Scientist: The target is a DUF192 domain-containing protein from a Gammaproteobacteria bacterium: MWLCNQIKYLLNRSMLVLILIYLSTIVQAENSTPEQLVGWKQEMIKIEKVLSSQDNIREHIIINTYIADTPIKRTQGLMHVTDLNENEGMLFIFNPPRHVSMWMKDTVISLDILFIKADGTIAHVHKEAKPLSLRSIPSMHKVKWVLELKAGVTEKLKLRPGHKLIRD

The starting design is an 86-residue minibinder: MLSEEEIDKLLIEAMMALSLAIDAFQDYSYEKGIEDEPESKAILNALNRAKLIVAKEYMRRQGYNVDDPKAIYFYFRGGDPPKIER

The predicted pose of the binder on its target:
Amino acid sequence: MWLCNQIKYLLNRSMLVLILIYLSTIVQAENSTPEQLVGWKQEMIKIEKVLSSQDNIREHIIINTYIADTPIKRTQGLMHVTDLNENEGMLFIFNPPRHVSMWMKDTVISLDILFIKADGTIAHVHKEAKPLSLRSIPSMHKVKWVLELKAGVTEKLKLRPGHKLIRD
Amino acid sequence: MLSEEEIDKLLIEAMMALSLAIDAFQDYSYEKGIEDEPESKAILNALNRAKLIVAKEYMRRQGYNVDDPKAIYFYFRGGDPPKIER
């Protein structure tokens, strides 16, 4: 009866601080960098969805991406990565924009692959790329970016061709 | 004597090495502003031709008919090319 109130009182400021420290370690552990990607540059990117052009209603999707902007990093990609959060991805950057082909060599998780033109437009989406497949997945267009997400994320977020990667 | 698996691994490694060379040369030629020069195009054409030859040999060993014009079409569309009938 009053024991419940005594427990709440003892869980005062000191216990709240300990709980907050514990929660921060859990959050930090859940956001830890995969071993294969330690030291990689990361960037938050935004994808804009137009829900109504007439009413100028737009939704923004935020994704934390590992940046693959060199030949070695683009070749490595997500090889051997065993887990990827739904708000994480890899952004491949091509300068100049060009036709590219992706594959799933040594890639043990299934991915959704978004091919993005230089104007930021998603040209097409290859859903649920098969783990370990050596089949070529071509861009079909000149692309500046390729975005790789955990499989199913594009369906969950309703990302479609025509949506735009926003770069400042 | 190499096993069939070891031979396939060599072809995969060759395809990776050629892909890296192509990607690196595209970055280099862009940085130097020479991507449109005849010599740069010749280098990329040679590397891409070599990669295609290695890729066709790998596909043939997997049982695909790599001489079928549709094999190129399926390769670029992400489908499987027609298999060789036995």

Where do they meet?

Colleague: The binder's first helix supplies most of the interface. Its Ile12 and Met16 lie against target Lys105, Leu20 and Ala24 against target Pro71, and Tyr30 against target Asn95 and Pro96. Its Asp23 and Asp27 form salt bridges with target Arg74 and Arg98. The third helix and following loop reach target Arg135, Ser136 and Met140. These complexes are modeled, and every binding outcome is a prediction drawn from them, not a measurement.

Scientist: What happens with I12L, L20I and D23H?

Colleague: The calculation strongly disfavors that variant and cannot place it reliably. Binder positions 12 and 20 stay hydrophobic, but His23 gives up the negative charge facing target Arg74 and Arg98. That is a plausible cause, though the edits aren't separated. The start remains the incumbent, our best design so far.

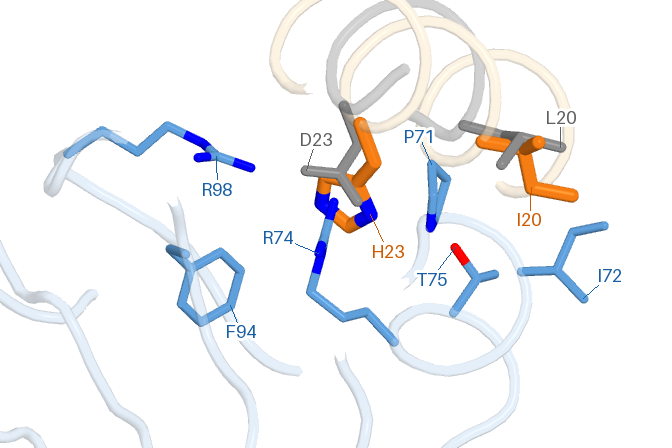
D23H and L20I near target Pro71, Ile72, Arg74 and Arg98, with old side chains gray, new ones orange and target residues blue. Here and below, any dashes link polar atoms that lie close in one sampled model; only those that persist from model to model count as bonds in the text.

Scientist: And M16Q, I53A and G79M?

Colleague: Together they are predicted to strengthen binding, and all carry forward in the new incumbent. Binder Gln16 loses contact with target Met79 but still lies against Thr75, Trp103 and Lys105, and its polar amide adds a hydrogen bond to that lysine. Binder position 53, in the second helix, has no consistent contact either way, while G79M trades a backbone hydrogen bond to target Arg135 for a glancing touch. Gln16 is the likeliest contributor.

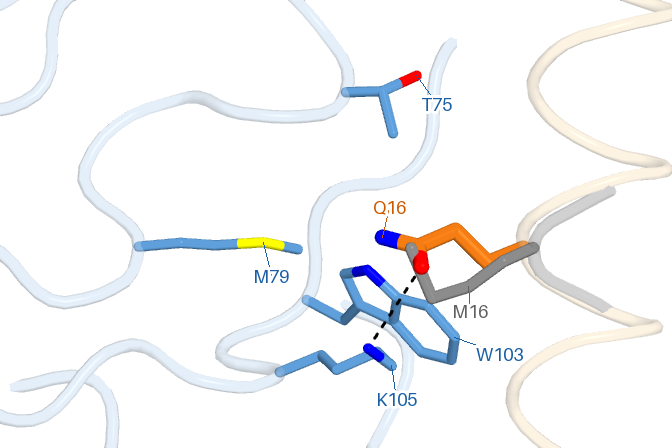
M16Q beside target Thr75, Met79, Trp103 and Lys105.

Scientist: How about I12L, A24M and D27L?

Colleague: Predicted binding weakens sharply, and no dependable complex emerges. Binder Leu27 cannot replace the aspartate's salt bridges to target Arg74 and Arg98, which may matter more than the hydrophobic swaps beside it.

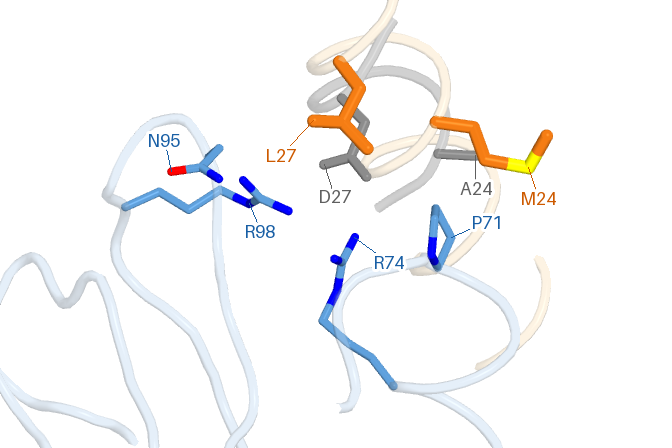
D27L and A24M with target Pro71, Arg74 and Arg98.

Scientist: What do Y30E, Y58F and G78D do?

Colleague: They are heavily disfavored, leaving the binder's placement uncertain. In the incumbent, Tyr30 rests on target Asn95 and Pro96, Tyr58 grazes target Leu134, and Gly78 shares a backbone hydrogen bond with target Ser136. Losing the ring at 30 or glycine's flexibility in the loop could each hurt.

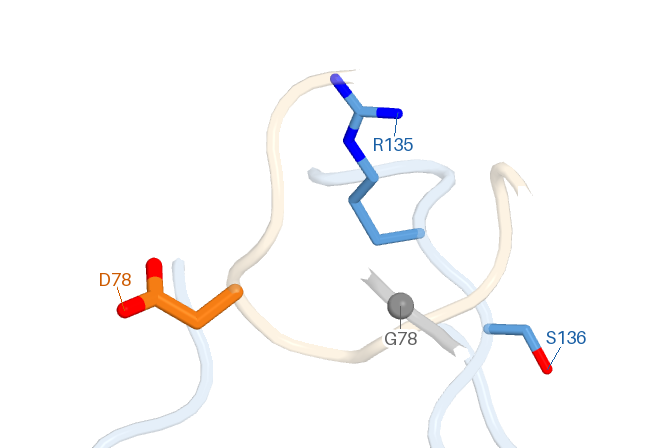
G78D near target Arg135 and Ser136, with the variant overlaid on the earlier design's pose.

Scientist: Suppose the edits are I12E, D27W and Y30K.

Colleague: That variant is predicted to weaken binding greatly. Its new contacts can't be trusted, but the chemistry suggests why: charges replace side chains that lay against target Leu134 and Pro96, and a bulky neutral ring replaces an acid beside the target's arginines.

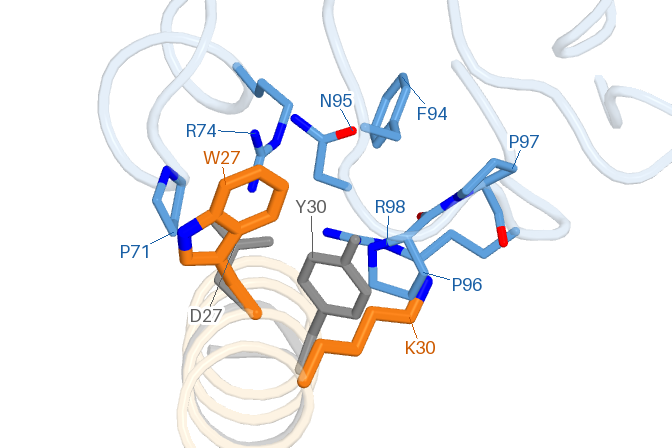
D27W and Y30K near target Arg74, Pro96 and Arg98, superimposed on the earlier design's pose.

Scientist: What about D23N, Y58V and F76H?

Colleague: The calculation disfavors them by a wide margin. Binder Asn23 still meets target Pro71 and hydrogen-bonds to Arg74, but the salt bridges are gone. Since asparagine is about aspartate's size, this hints that charge matters. However, binder His76 also loses a backbone hydrogen bond to target Ser136, and Val58 no longer reaches target Leu134.

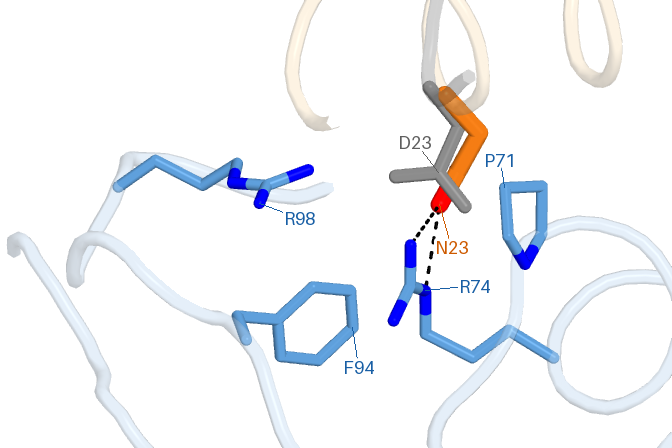
D23N among target Pro71, Arg74, Phe94 and Arg98.

Scientist: And A24P, F76V and R77M?

Colleague: They are strongly disfavored, with no reliable binding geometry. Proline lacks the backbone hydrogen a helix needs, so Pro24 may distort the binder right beside Asp23. The other edits alter third-helix residues that met target Ser136 and Met140, and could contribute too.

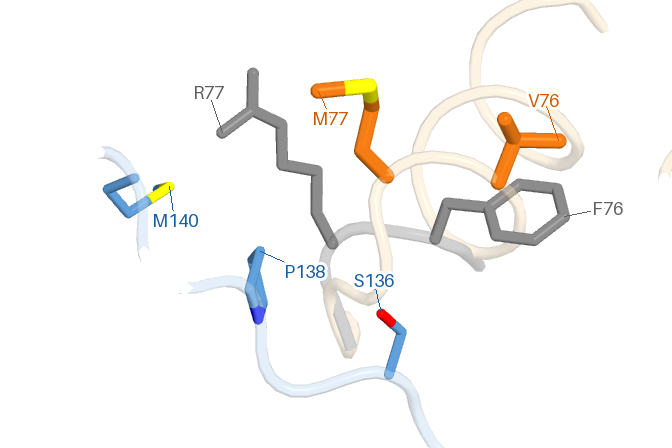
R77M and F76V near target Ser136, Pro138 and Met140, overlaid on the earlier design's pose.

Scientist: How do I12V, A24M and R77L fare?

Colleague: The calculation favors this variant, which becomes the incumbent. Binder Val12 keeps the contacts with target Lys105 and Leu134. The longer Met24 reaches target Ile72 as well as Pro71, and Leu77 sits against target Pro138, whereas arginine met Met140. Binder Tyr58 also settles against target Leu134, although binder Glu13 comes near the like-charged target Asp106. Better hydrophobic packing plausibly explains the gain, but no single edit can claim it.

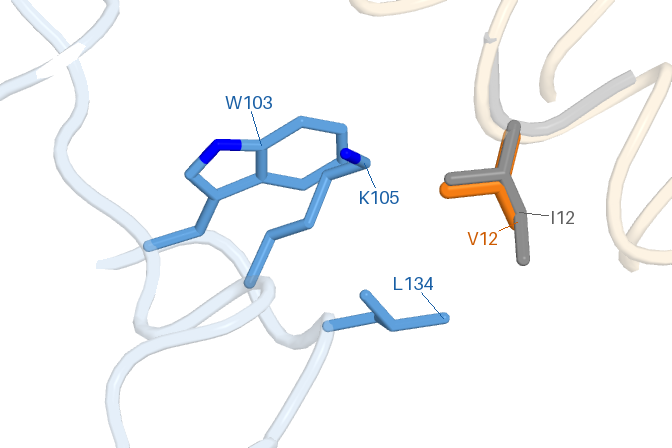
I12V beside target Trp103, Lys105 and Leu134.

Scientist: From there, what about L20G, Q26R and Y58F?

Colleague: They are predicted to weaken binding. Glycine removes the binder side chain covering target Pro71 and Ile72, and binder Met24 loses Ile72 too. Binder Arg26 still lies along target Arg98, but puts a like charge where glutamine offered a hydrogen bond. Either change could be costly, while Phe58 keeps its contact with target Leu134.

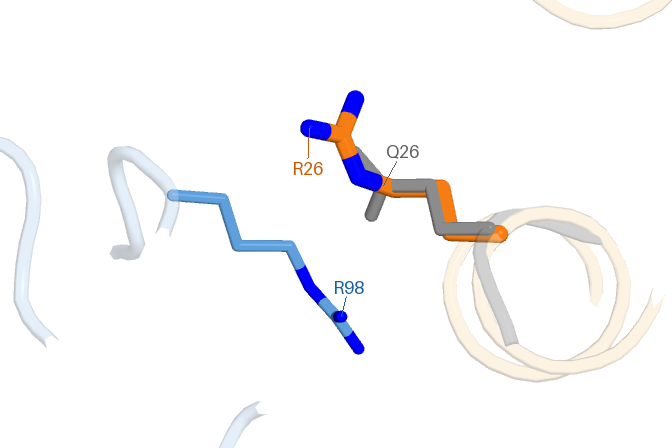
Q26R next to target Arg98.

Scientist: And Y30F, Y58F and D80L?

Colleague: Predicted binding is essentially unchanged, so the incumbent stays. Both phenylalanines keep the tyrosines' contacts, suggesting the hydroxyls are dispensable. Binder Leu80 leans on target Arg135 without the aspartate's salt bridge, while binder Gly78 gains a backbone hydrogen bond to that arginine, perhaps compensating.

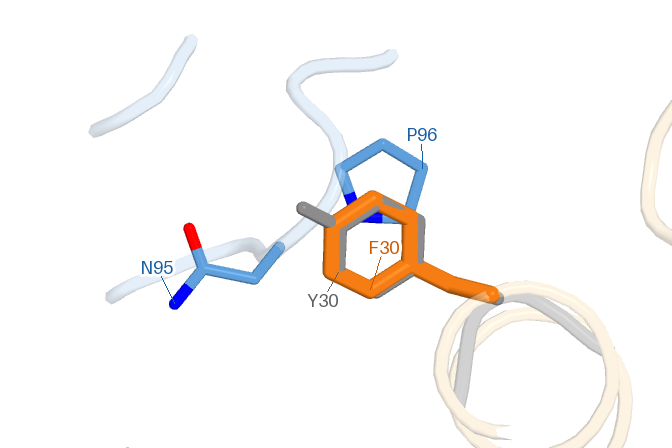
Y30F with target Asn95 and Pro96.

Scientist: What comes of Q16M, Q26R and D80F?

Colleague: That combination is disfavored. Binder Met16 keeps glutamine's neighbors but loses the hydrogen bond to target Lys105. Binder Arg26 again brings positive charge to target Arg98, and Phe80 touches target Arg135 with no salt bridge. Packing survives throughout, so the cost probably lies in the polar interactions.

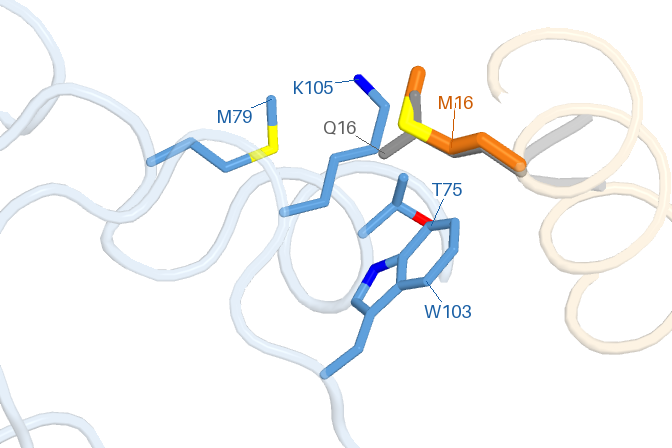
Q16M among target Thr75, Met79, Trp103 and Lys105.

Scientist: How about M15L, Y58F and L77I?

Colleague: The calculation finds them about level with the incumbent, which is kept. Binder position 15 only brushes target Trp103 with either side chain, and Phe58 holds on to target Leu134. Binder Ile77 makes lighter contact with target Pro138 than leucine does, apparently at little cost.

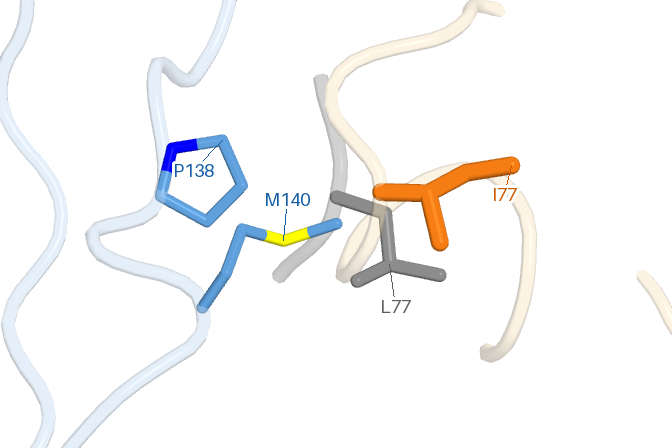
L77I near target Pro138 and Met140.

Scientist: And M24W, D27M and L77Q?

Colleague: A large weakening of binding is predicted. Binder Met27 stays against target Pro71 but forfeits the salt bridges to Arg74 and Arg98. Despite its size, binder Trp24 misses target Ile72, and Gln77 shifts from target Pro138 to Met140. Binder Val12 gains target Trp103, while Tyr58 loses target Leu134. The missing acid is my main suspect, as in the earlier variants lacking Asp27.

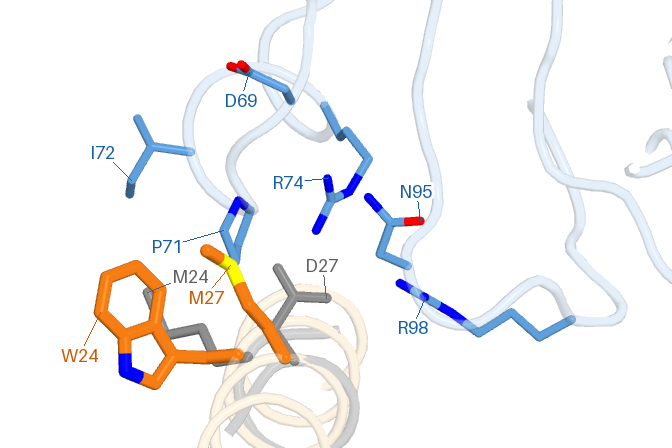
D27M and M24W with target Pro71, Ile72, Arg74 and Arg98.

Scientist: What do M15T, M24L and D80E give?

Colleague: A variant the calculation disfavors. Binder Thr15 grazes target Trp103 much as methionine does, but Leu24 keeps target Pro71 and loses Ile72. Binder Glu80 retains its charge yet loses the salt bridge to target Arg135, only skimming His99. Even conservative swaps change reach, which may explain the result.

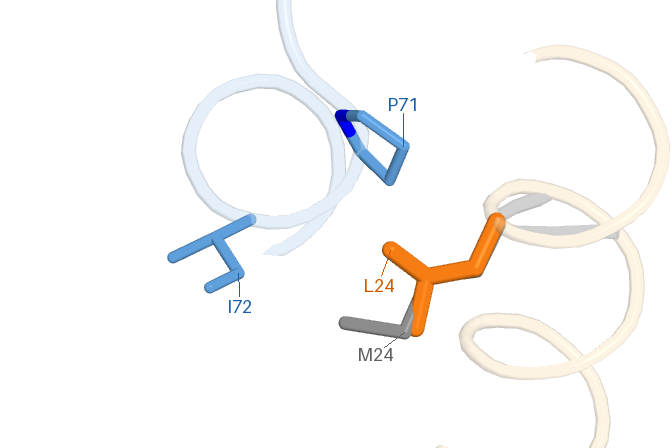
M24L beside target Pro71 and Ile72.

Scientist: Consider Y30I, Y75E and G78N.

Colleague: Those are predicted to weaken binding substantially. Binder Ile30 keeps target Pro96 but loses Asn95. Binder Glu75 finds a salt bridge with target Arg135 and Asn78 meets target Ser101, but both positions give up backbone hydrogen bonds to target Ser136. The new contacts seem a poor exchange for the old.

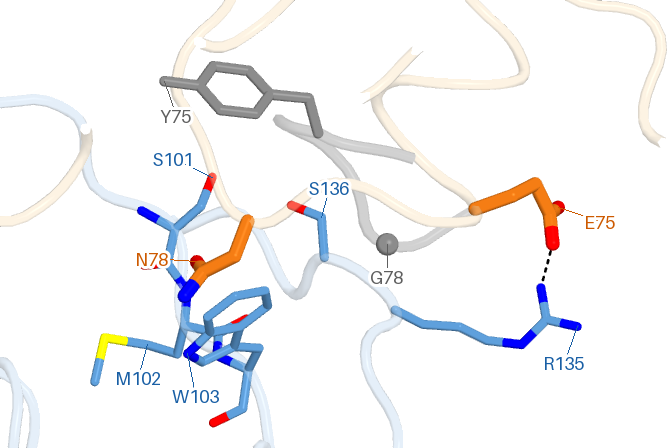
G78N and Y75E near target Ser101, Arg135 and Ser136, with the old binder overlaid on the new pose.

Scientist: What about V12I, Q16M and M24A?

Colleague: Restoring those starting residues is disfavored. Binder Ile12 adds contact with target Trp103, but Met16 loses target Thr75 and the hydrogen bond to Lys105, and Ala24 falls short of target Ile72. Binder Glu13 loses a salt bridge to target Lys105 while escaping Asp106, and binder Tyr58 leaves target Leu134. This supports the incumbent's residues as a group.

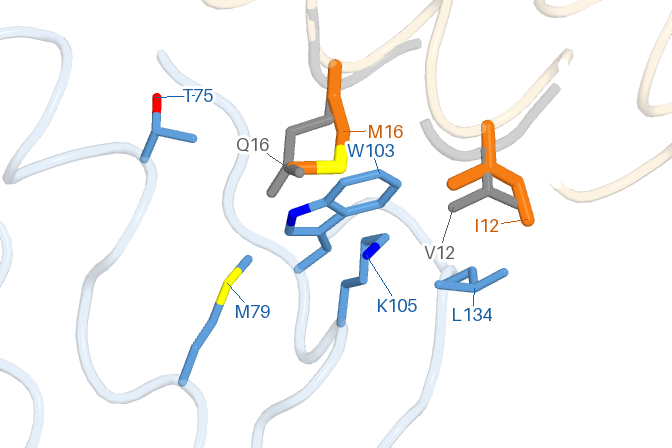
Q16M and V12I with target Thr75, Trp103, Lys105 and Leu134.

Scientist: And Q26L, D27L and Y30E?

Colleague: The calculation strongly disfavors them and settles on no trustworthy arrangement. The leucines cannot supply the hydrogen bond and salt bridge to target Arg98, and glutamate removes the ring lying on target Pro96. Together they probably unseat this end of the binder's helix.

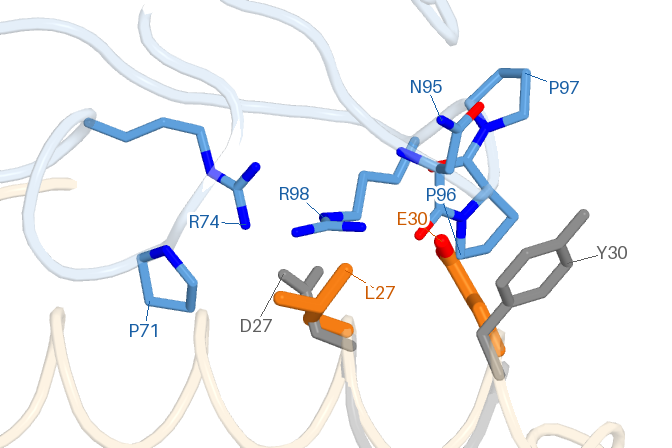
D27L and Y30E near target Arg74, Pro96 and Arg98, superimposed on the earlier design's pose.

Scientist: Which design is best overall?

Colleague: The incumbent carrying I12V, M16Q, A24M, I53A, R77L and G79M. It is predicted to bind more strongly than the start, with a confidently modeled interface.

Its sequence is: MLSEEEIDKLLVEAMQALSLAIDMFQDYSYEKGIEDEPESKAILNALNRAKLAVAKEYMRRQGYNVDDPKAIYFYFLGMDPPKIER

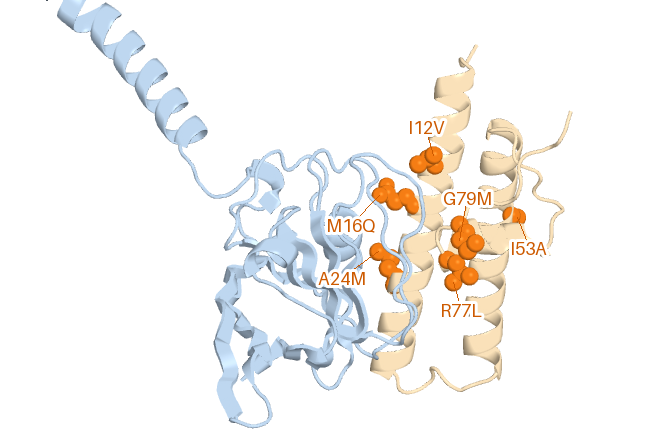
The whole final complex, with the target pale blue, the binder pale orange and side chains that differ from the start as orange spheres.

Scientist: So what does this target want from a binder?

Colleague: The predictions favor a helix presenting Asp23 and Asp27 to target Arg74 and Arg98, with neutral Gln26 hydrogen-bonding alongside. Every variant lacking either aspartate is strongly disfavored, though each carries other edits too.

Around those charges, they favor well-fitted packing: binder Leu20 and Met24 over target Pro71 and Ile72, an aromatic ring at binder position 30 against target Asn95 and Pro96, and Val12 and an aromatic residue 58 near target Leu134. Binder Gln16 offers target Lys105 both packing and a hydrogen bond, while binder Tyr75 and Gly78 hold target Ser136 through backbone hydrogen bonds.

There appears to be room for phenylalanine at binder positions 30 and 58, isoleucine at 77 and leucine at 80. The predictions argue against neutralizing the aspartates, facing target Arg98 with a positive charge, putting proline in the first helix, losing contact with target Ile72, or replacing the binder's ring at 30 or glycine at 78.